Mutating a nanobody against UPF0150 protein ssr1765

The target is UPF0150 protein ssr1765, from Cyanophyceae.

Target sequence: MTVTPKQIYNYTVLLEKELDGGYHAFCPMLKGCHSQGDTFEEAIQNITEAIELYIESLIAEHQPVPKEDLIVKPLSILV

Starting nanobody, numbered sequentially along its chain: QVQLQESGGGLVQAGGSLRLSCAASGNIFSIYRMGWYRQAPGKEREFVAAISKHDVTLYADSVKGRFTISRDNAKNTVYLQMNSLKPEDTAVYYCASAGLRYWGQGTQVTVSS

All structures and changes in binding described here were computed predictions, not measurements.

Trial 1. The starting design, serving as the current lead, received glycine in place of Ser52 in CDR2 and phenylalanine in place of Gly99 in CDR3. Ser52 had hydrogen-bonded to target Glu49 and rested against target Leu53, while the backbone of Gly99 had bonded to target Glu56. The variant was predicted to associate far less readily than the current lead. Gly52 only grazed Glu49 and Leu53, and Phe99 leaned on Glu56 without the backbone bond. The backbone of binder Lys53 reached Glu49, but this probably could not make up for the lost bonds.

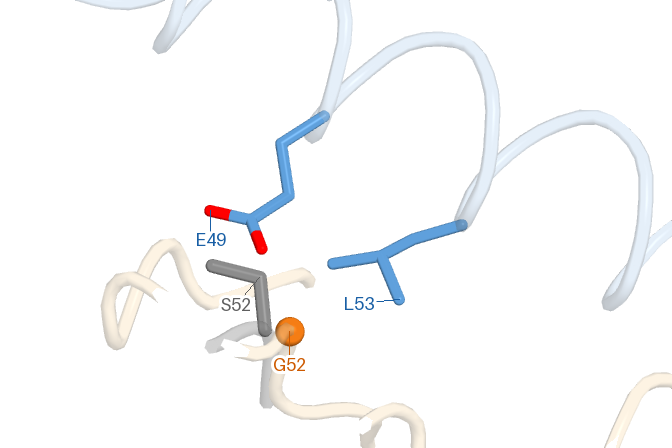
Glycine in place of Ser52 near target Glu49 and Leu53, with the old side chain in gray, the new residue in orange and target residues in blue. Each close-up shows one of several predicted models, with close polar atoms joined by dashes; the text counts only contacts that most of the models share.

Trial 2. Histidine went in place of Val56 and methionine in place of Thr57, both in CDR2. Val56 had nestled against target Asn46, Glu49 and Ala50, whereas Thr57 had only brushed Leu53. Compared with the current lead, the pair was computed to be much worse. No reliable bound arrangement emerged. A histidine ring may be too bulky for the valine's place against the helix, though the methionine could also have contributed.

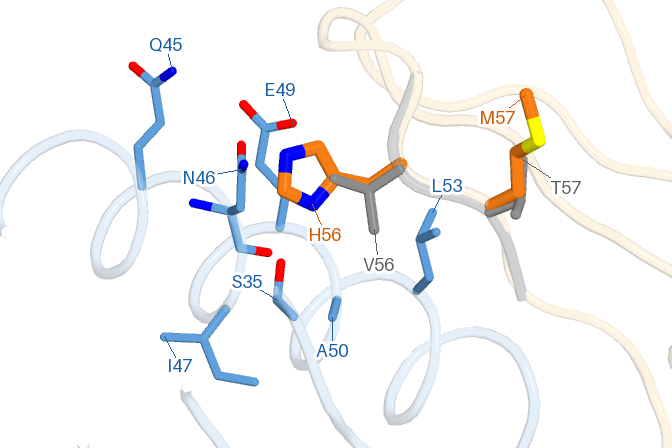
Histidine in place of Val56 and methionine in place of Thr57, overlaid on the earlier pose near target Asn46, Glu49, Ala50 and Leu53.

Trial 3. CDR2 received asparagine in place of His54, which had lain against target Gln45 and Glu49 and bonded to Glu49 through both side chain and backbone. With this mutation, the binder was expected to underperform the current lead. Asn54 still hydrogen-bonded to Glu49, but the backbone bond and the contact with Gln45 were gone. The amide apparently reproduced histidine's polarity without supplying the surface of its ring.

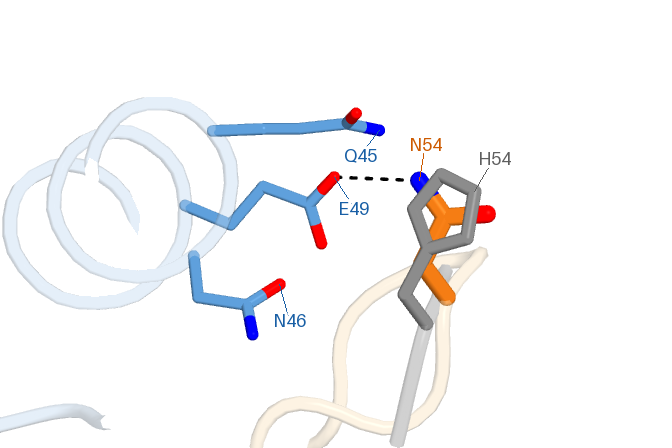
Asparagine in place of His54, with target Gln45, Asn46 and Glu49.

Trial 4. This trial combined tyrosine in place of Leu58, in CDR2, with histidine in place of Gly99. Leu58 had sat against target Leu53 and Tyr54, and Gly99 had made its backbone bond to Glu56. The modelled variant associated much less readily than the current lead. Its position on the target was uncertain, leaving no contacts to interpret. A rigid tyrosine might fit poorly where leucine had met a hydrophobic patch, but the two mutations could not be separated.

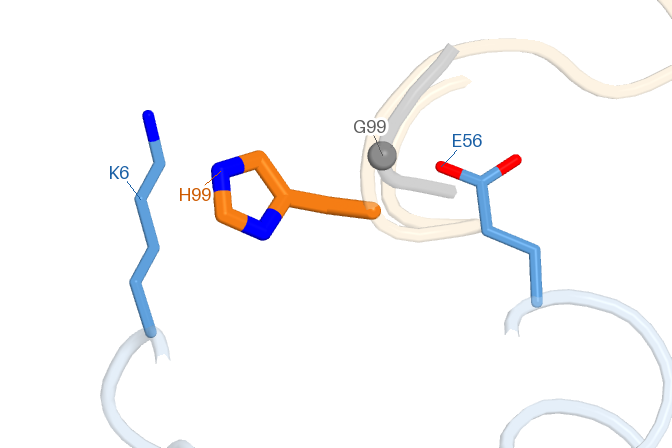
Histidine in place of Gly99, overlaid on the earlier pose beside target Lys6 and Glu56.

Trial 5. Histidine was introduced in place of both Val56 and Leu58. Together these residues had covered target Asn46, Glu49, Ala50, Leu53 and Tyr54. The prediction was far worse than for the current lead. The binder found no well-defined placement, plausibly because polar rings were poor substitutes for aliphatic side chains on this largely nonpolar stretch of helix.

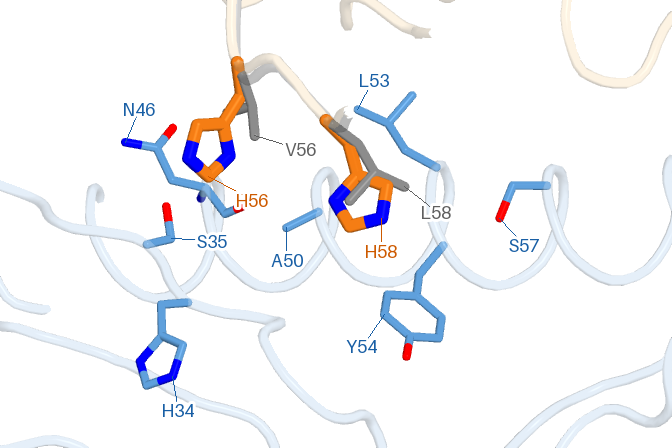
Histidines in place of Val56 and Leu58, overlaid on the earlier pose near target Asn46, Ala50, Leu53 and Tyr54.

Trial 6. The mutations were lysine in place of Arg33, in CDR1, and leucine in place of Ala50, in CDR2. Arg33 had formed salt bridges with target Glu52 and Glu56 while lying against Leu53, which binder Ala50 also touched. Carrying both, the binder was expected to fall far short of the current lead. No trustworthy complex was obtained. Lysine keeps the charge but lacks the broad guanidinium group that can span neighbouring carboxylates, and the added leucine may have crowded target Leu53.

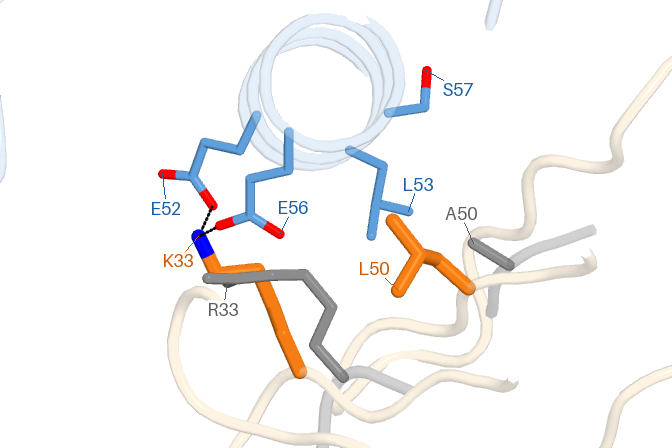
Lysine in place of Arg33 and leucine in place of Ala50, with target Glu52, Leu53 and Glu56.

Trial 7. Isoleucine was tried in place of Leu58, the binder's contact with target Leu53 and Tyr54. This variant was predicted to associate less readily than the current lead. Ile58 reached the same partners, while binder His54 lost its contact with Gln45 and its backbone bond to Glu49. Isoleucine is leucine's size but branches nearer the backbone, so the result suggested that shape mattered here as well as hydrophobicity.

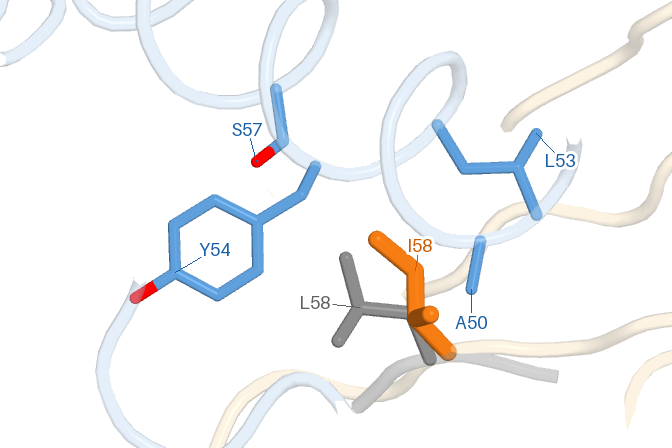
Isoleucine in place of Leu58, with target Ala50, Leu53, Tyr54 and Ser57.

Trial 8. CDR1 received aspartate in place of Tyr32, which had made no consistent contact with the target. The mutation was computed to be better than the current lead and was carried forward. Asp32 made no consistent contact either, and binder His54 no longer lay against Gln45 or made its backbone bond to Glu49. The contacts did not explain the gain. They did show that losing those His54 interactions need not worsen a prediction.

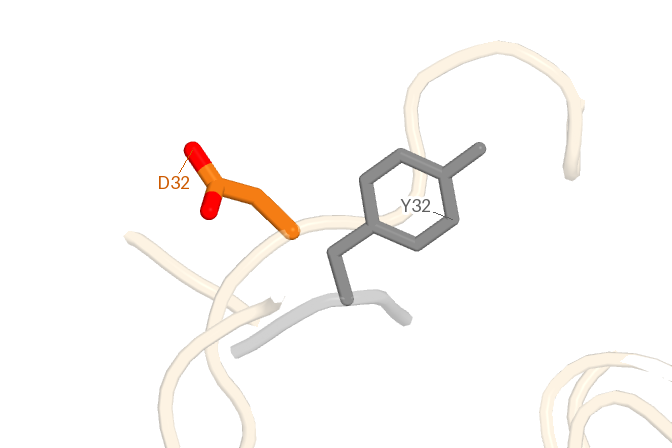
Aspartate in place of Tyr32, with no target residue close enough to be drawn.

Trial 9. The current lead, now carrying Asp32, received phenylalanine in place of His54. In this design the histidine had hydrogen-bonded to target Gln45 and Glu49. With phenylalanine there, the binder was expected to trail the current lead by a wide margin. Phe54 touched Glu49 without bonding to it, binder Gly99 lost its bond to Glu56, and Asp32 came close to the like-charged target Glu52. Read alongside the asparagine result, this suggested that position 54 benefited from both a ring and hydrogen bonding, with the bonding more important.

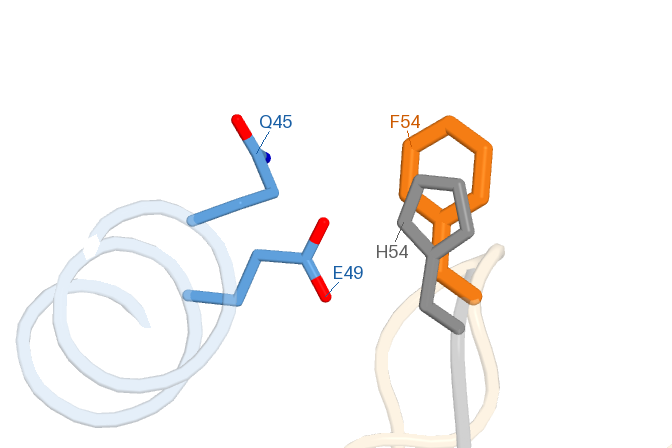
Phenylalanine in place of His54, with target Gln45 and Glu49.

Trial 10. CDR3 received tyrosine in place of Gly99 and glutamate in place of Arg101. Gly99 had offered only its backbone bond to target Glu56, and Arg101 had lacked a lasting partner. The variant was predicted to associate more readily than the current lead, so both mutations were kept. Tyr99 preserved the backbone bond and reached target Lys6, Glu101 lightly touched Val3, and binder His54 again lay against Gln45 and made its backbone bond to Glu49. An aromatic ring can settle along lysine's hydrocarbon chain, which may have helped, but this trial could not divide the credit.

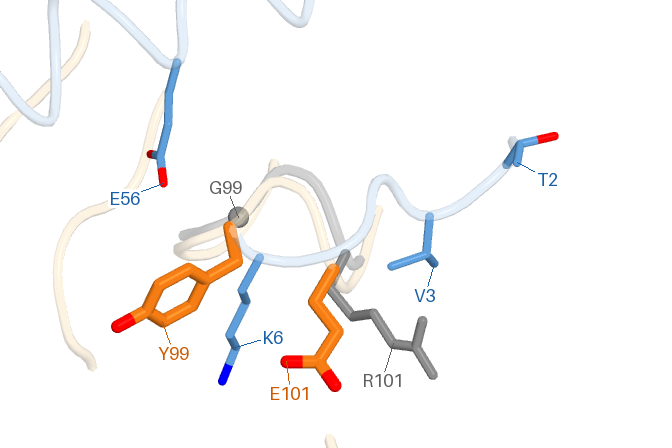
Tyrosine in place of Gly99 and glutamate in place of Arg101, with target Thr2, Val3, Lys6 and Glu56.

Trial 11. Valine went in place of Tyr99, which had rested on target Lys6 and bonded to Glu56 through its backbone. Against the current lead, the computed result was worse. Val99 kept the backbone bond but did not reach Lys6. Binder His54 exchanged its packing against Gln45 for a hydrogen bond and lost its backbone bond to Glu49. Because Glu101 was unchanged, the tyrosine side chain itself appeared to contribute, probably by reaching Lys6.

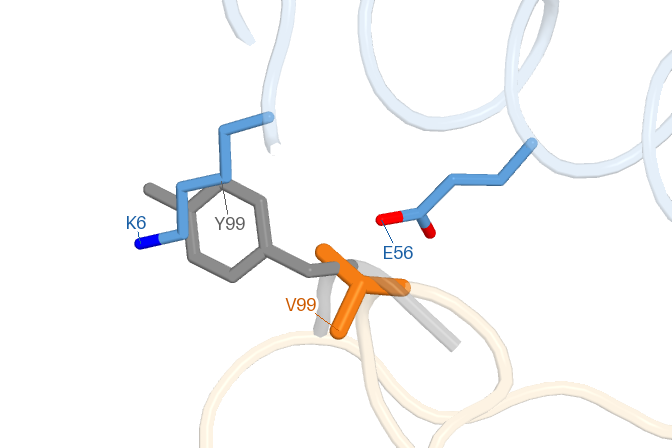
Valine in place of Tyr99, with target Lys6 and Glu56.

Trial 12. Isoleucine in place of Arg33 was paired with asparagine in place of Tyr99. The arginine had bridged target Glu52 and Glu56, and the tyrosine had contacted Lys6 and Glu56. With these mutations, the binder was expected to do far worse than the current lead. Its docking could not be established with confidence. Isoleucine offers the glutamates no countercharge and asparagine offers Lys6 no ring, so either loss might have contributed.

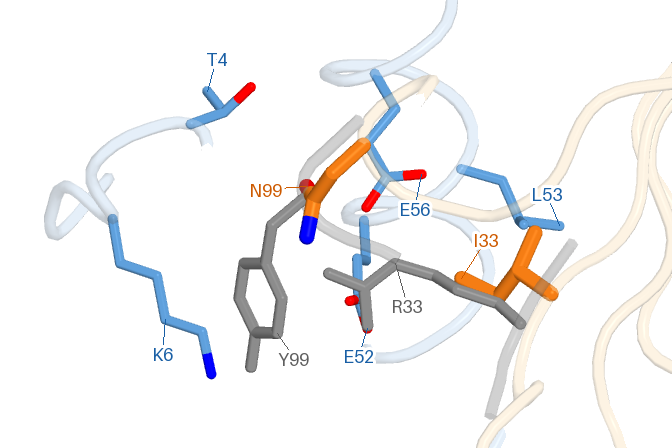
Isoleucine in place of Arg33 and asparagine in place of Tyr99, with target Lys6, Glu52, Leu53 and Glu56.

Trial 13. The binder received glycine in place of Val56 and methionine in place of Leu100, in CDR3. Val56 had covered target Asn46, Glu49 and Ala50, and Leu100 had lain against Ile59 and Ala60. In the model, this variant associated far less readily than the current lead. Gly56 gave up the valine's contacts and merely skimmed Leu53, whereas Met100 kept the leucine's partners and added Glu56. The space left at position 56 was therefore the likelier cause, although neither mutation was tested alone.

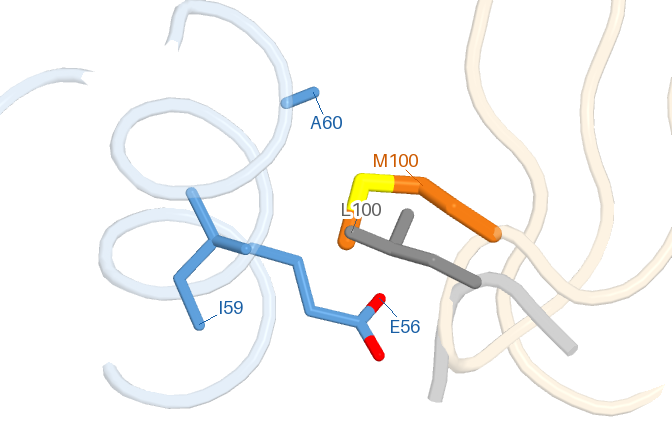
Methionine in place of Leu100, with target Glu56, Ile59 and Ala60.

Trial 14. Phenylalanine in place of Tyr99 removed the hydroxyl from the residue contacting target Lys6 and Glu56. The variant was computed to be about equivalent to the current lead, which kept its tyrosine. Phe99 retained both the Lys6 contact and the backbone bond to Glu56, so the ring seemed to be the useful part. This also pointed to Gly52 as the main problem in trial 1, although the surrounding sequence had since changed.

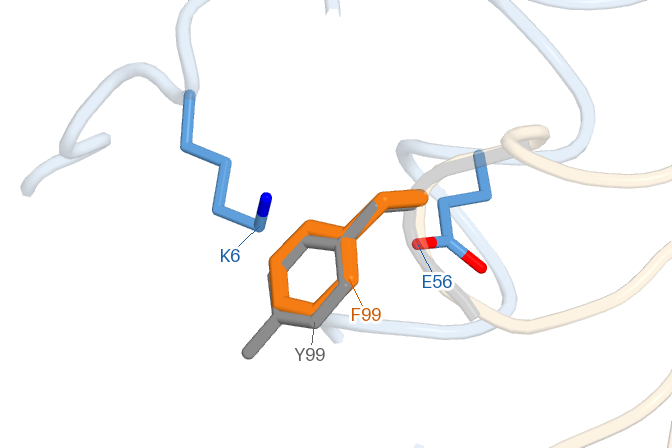
Phenylalanine in place of Tyr99, with target Lys6 and Glu56.

Trial 15. Arginine went in place of Ser52 and histidine in place of Leu58. The serine had bonded to target Glu49 beside Leu53, and the leucine had met Leu53 and Tyr54. With both present, the binder was expected to lag far behind the current lead. No dependable binding mode was found. Arginine complements Glu49 in charge but may have been too large for the serine's space, and histidine put a polar ring on the hydrophobic patch.

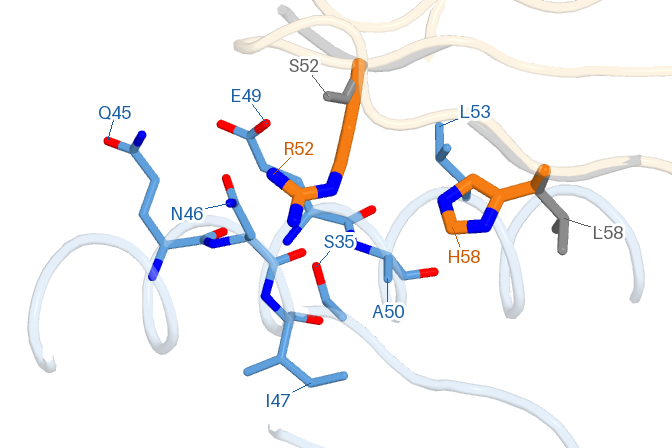
Arginine in place of Ser52 and histidine in place of Leu58, overlaid on the earlier pose near target Glu49, Ala50 and Leu53.

Trial 16. This trial joined threonine in place of Leu58 with leucine in place of Ala98, in CDR3. Leu58 had covered target Leu53 and Tyr54, while Ala98 had only glanced off Glu56. The variant was predicted to associate much less readily than the current lead. The modelled complex was too uncertain to read. Threonine is shorter and more polar than leucine and probably covered the patch poorly, though added bulk at position 98 could also have interfered.

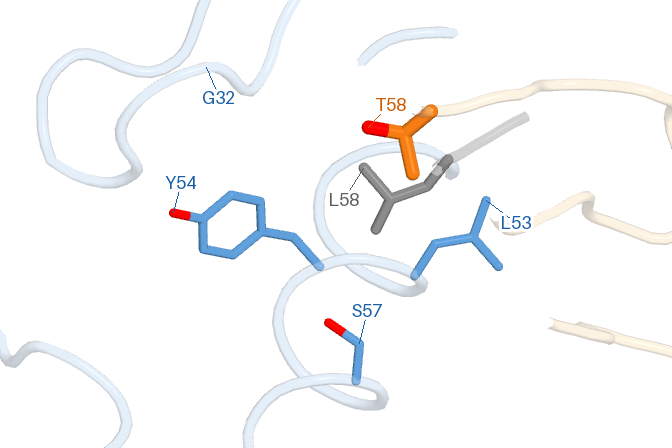
Threonine in place of Leu58, with target Gly32, Leu53, Tyr54 and Ser57.

Trial 17. The mutations were asparagine in place of Ser52, which had contacted target Glu49 and Leu53, and glutamine in place of Tyr99, which had contacted Lys6 and Glu56. Relative to the current lead, the prediction was much worse. Gln99 kept the tyrosine's partners, and Asn52 bonded to Glu49 but left Leu53. Binder Arg33 lost its packing against Glu52, Asp32 approached that same negative charge, and His54 lost its Gln45 contact and backbone bond to Glu49. The larger residue at 52 may have shifted the binder, though glutamine may also have been a poor stand-in for a ring.

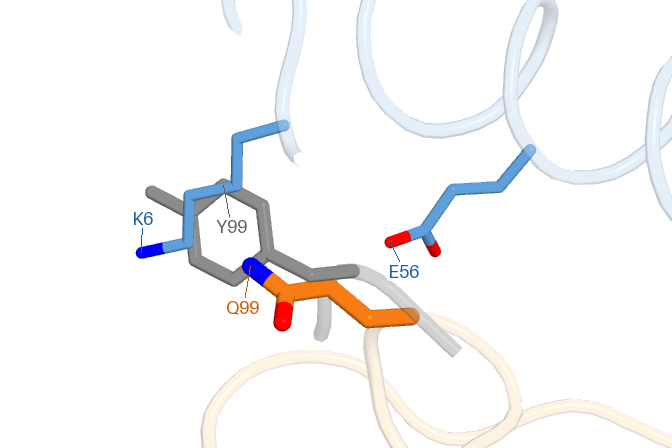
Glutamine in place of Tyr99, with target Lys6 and Glu56.

Trial 18. Isoleucine alone was put in place of Ser52, whose small polar side chain had bonded to target Glu49 and touched Leu53. With this mutation, the binder was expected to underperform the current lead severely. It could not be placed reliably on the target. Isoleucine adds bulk and has no hydroxyl. Since glycine, arginine and asparagine had also appeared only in much poorer variants, the position seemed to need both small size and a hydrogen-bonding side chain.

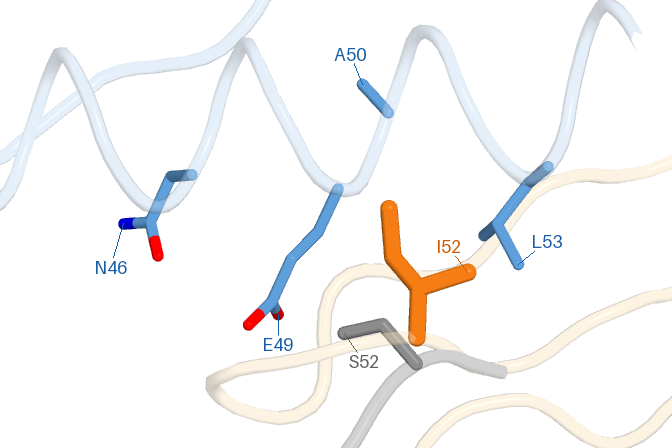
Isoleucine in place of Ser52, overlaid on the earlier pose near target Asn46, Glu49, Ala50 and Leu53.

Trial 19. Valine was tried in place of Leu58, which had spanned target Leu53 and Tyr54. The variant was predicted to associate less readily than the current lead. Val58 touched Leu53 but not Tyr54, binder Ser52 lost its contact with Leu53, and His54 lost its backbone bond to Glu49. Together with the isoleucine result, this suggested that both leucine's reach and its branching away from the backbone suited the patch.

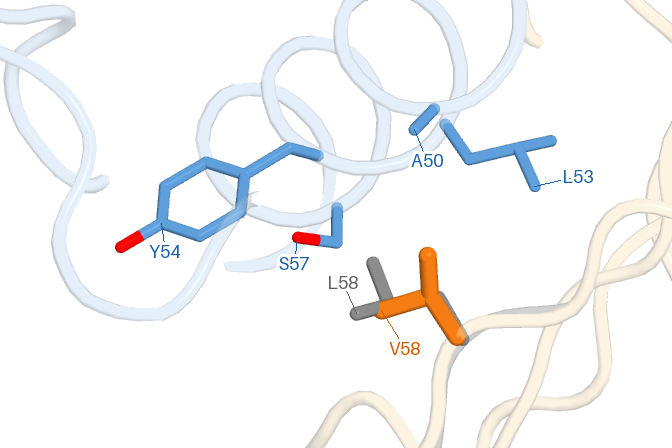
Valine in place of Leu58, with target Ala50, Leu53, Tyr54 and Ser57.

The best design overall came from trial 10 and carried aspartate in place of Tyr32, tyrosine in place of Gly99 and glutamate in place of Arg101. It was predicted to bind far better than the starting nanobody, with a confidently modelled interface.

Final sequence: QVQLQESGGGLVQAGGSLRLSCAASGNIFSIDRMGWYRQAPGKEREFVAAISKHDVTLYADSVKGRFTISRDNAKNTVYLQMNSLKPEDTAVYYCASAYLEYWGQGTQVTVSS

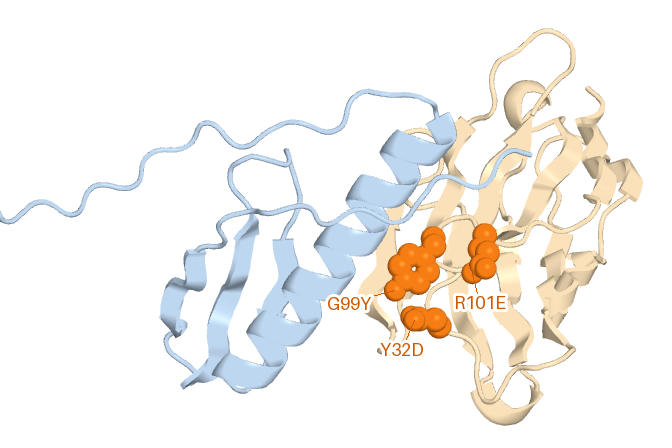
The whole final complex, with the target in pale blue, the binder in pale orange and the side chains that differ from the start as orange spheres.

The predictions favored a binder that followed the target's helical surface from Gln45 to Glu61, pairing with its glutamates and covering the nonpolar residues between them. Target Glu49 was best served by a small hydroxyl at binder position 52 and a polar ring at 54. Arginine at 33 bridged Glu52 and Glu56, while binder Ala50, Val56 and Leu58 covered the patch formed by target Ala50, Leu53 and Tyr54. The support for Arg33, Ala50 and Val56 came only from paired mutations.

Farther along, binder Leu100 lay against Ile59 and Ala60. Framework residues Tyr37, Arg45 and Phe47, which were never varied, engaged target Ser57, Ala60 and Glu61. At position 99, the predictions favored tyrosine or phenylalanine, reaching target Lys6 while the backbone stayed bonded to Glu56. Asp32 helped for reasons the contacts left unexplained, and Glu101 was never assessed alone.

The changes to avoid, by these predictions, were enlarging or removing the serine side chain at 52, giving up either the ring or the polarity at 54, putting isoleucine or valine at 58, and shortening 99 to valine. Less certainly, they also argued against replacing Arg33, emptying position 56, or placing polar rings at 56 or 58.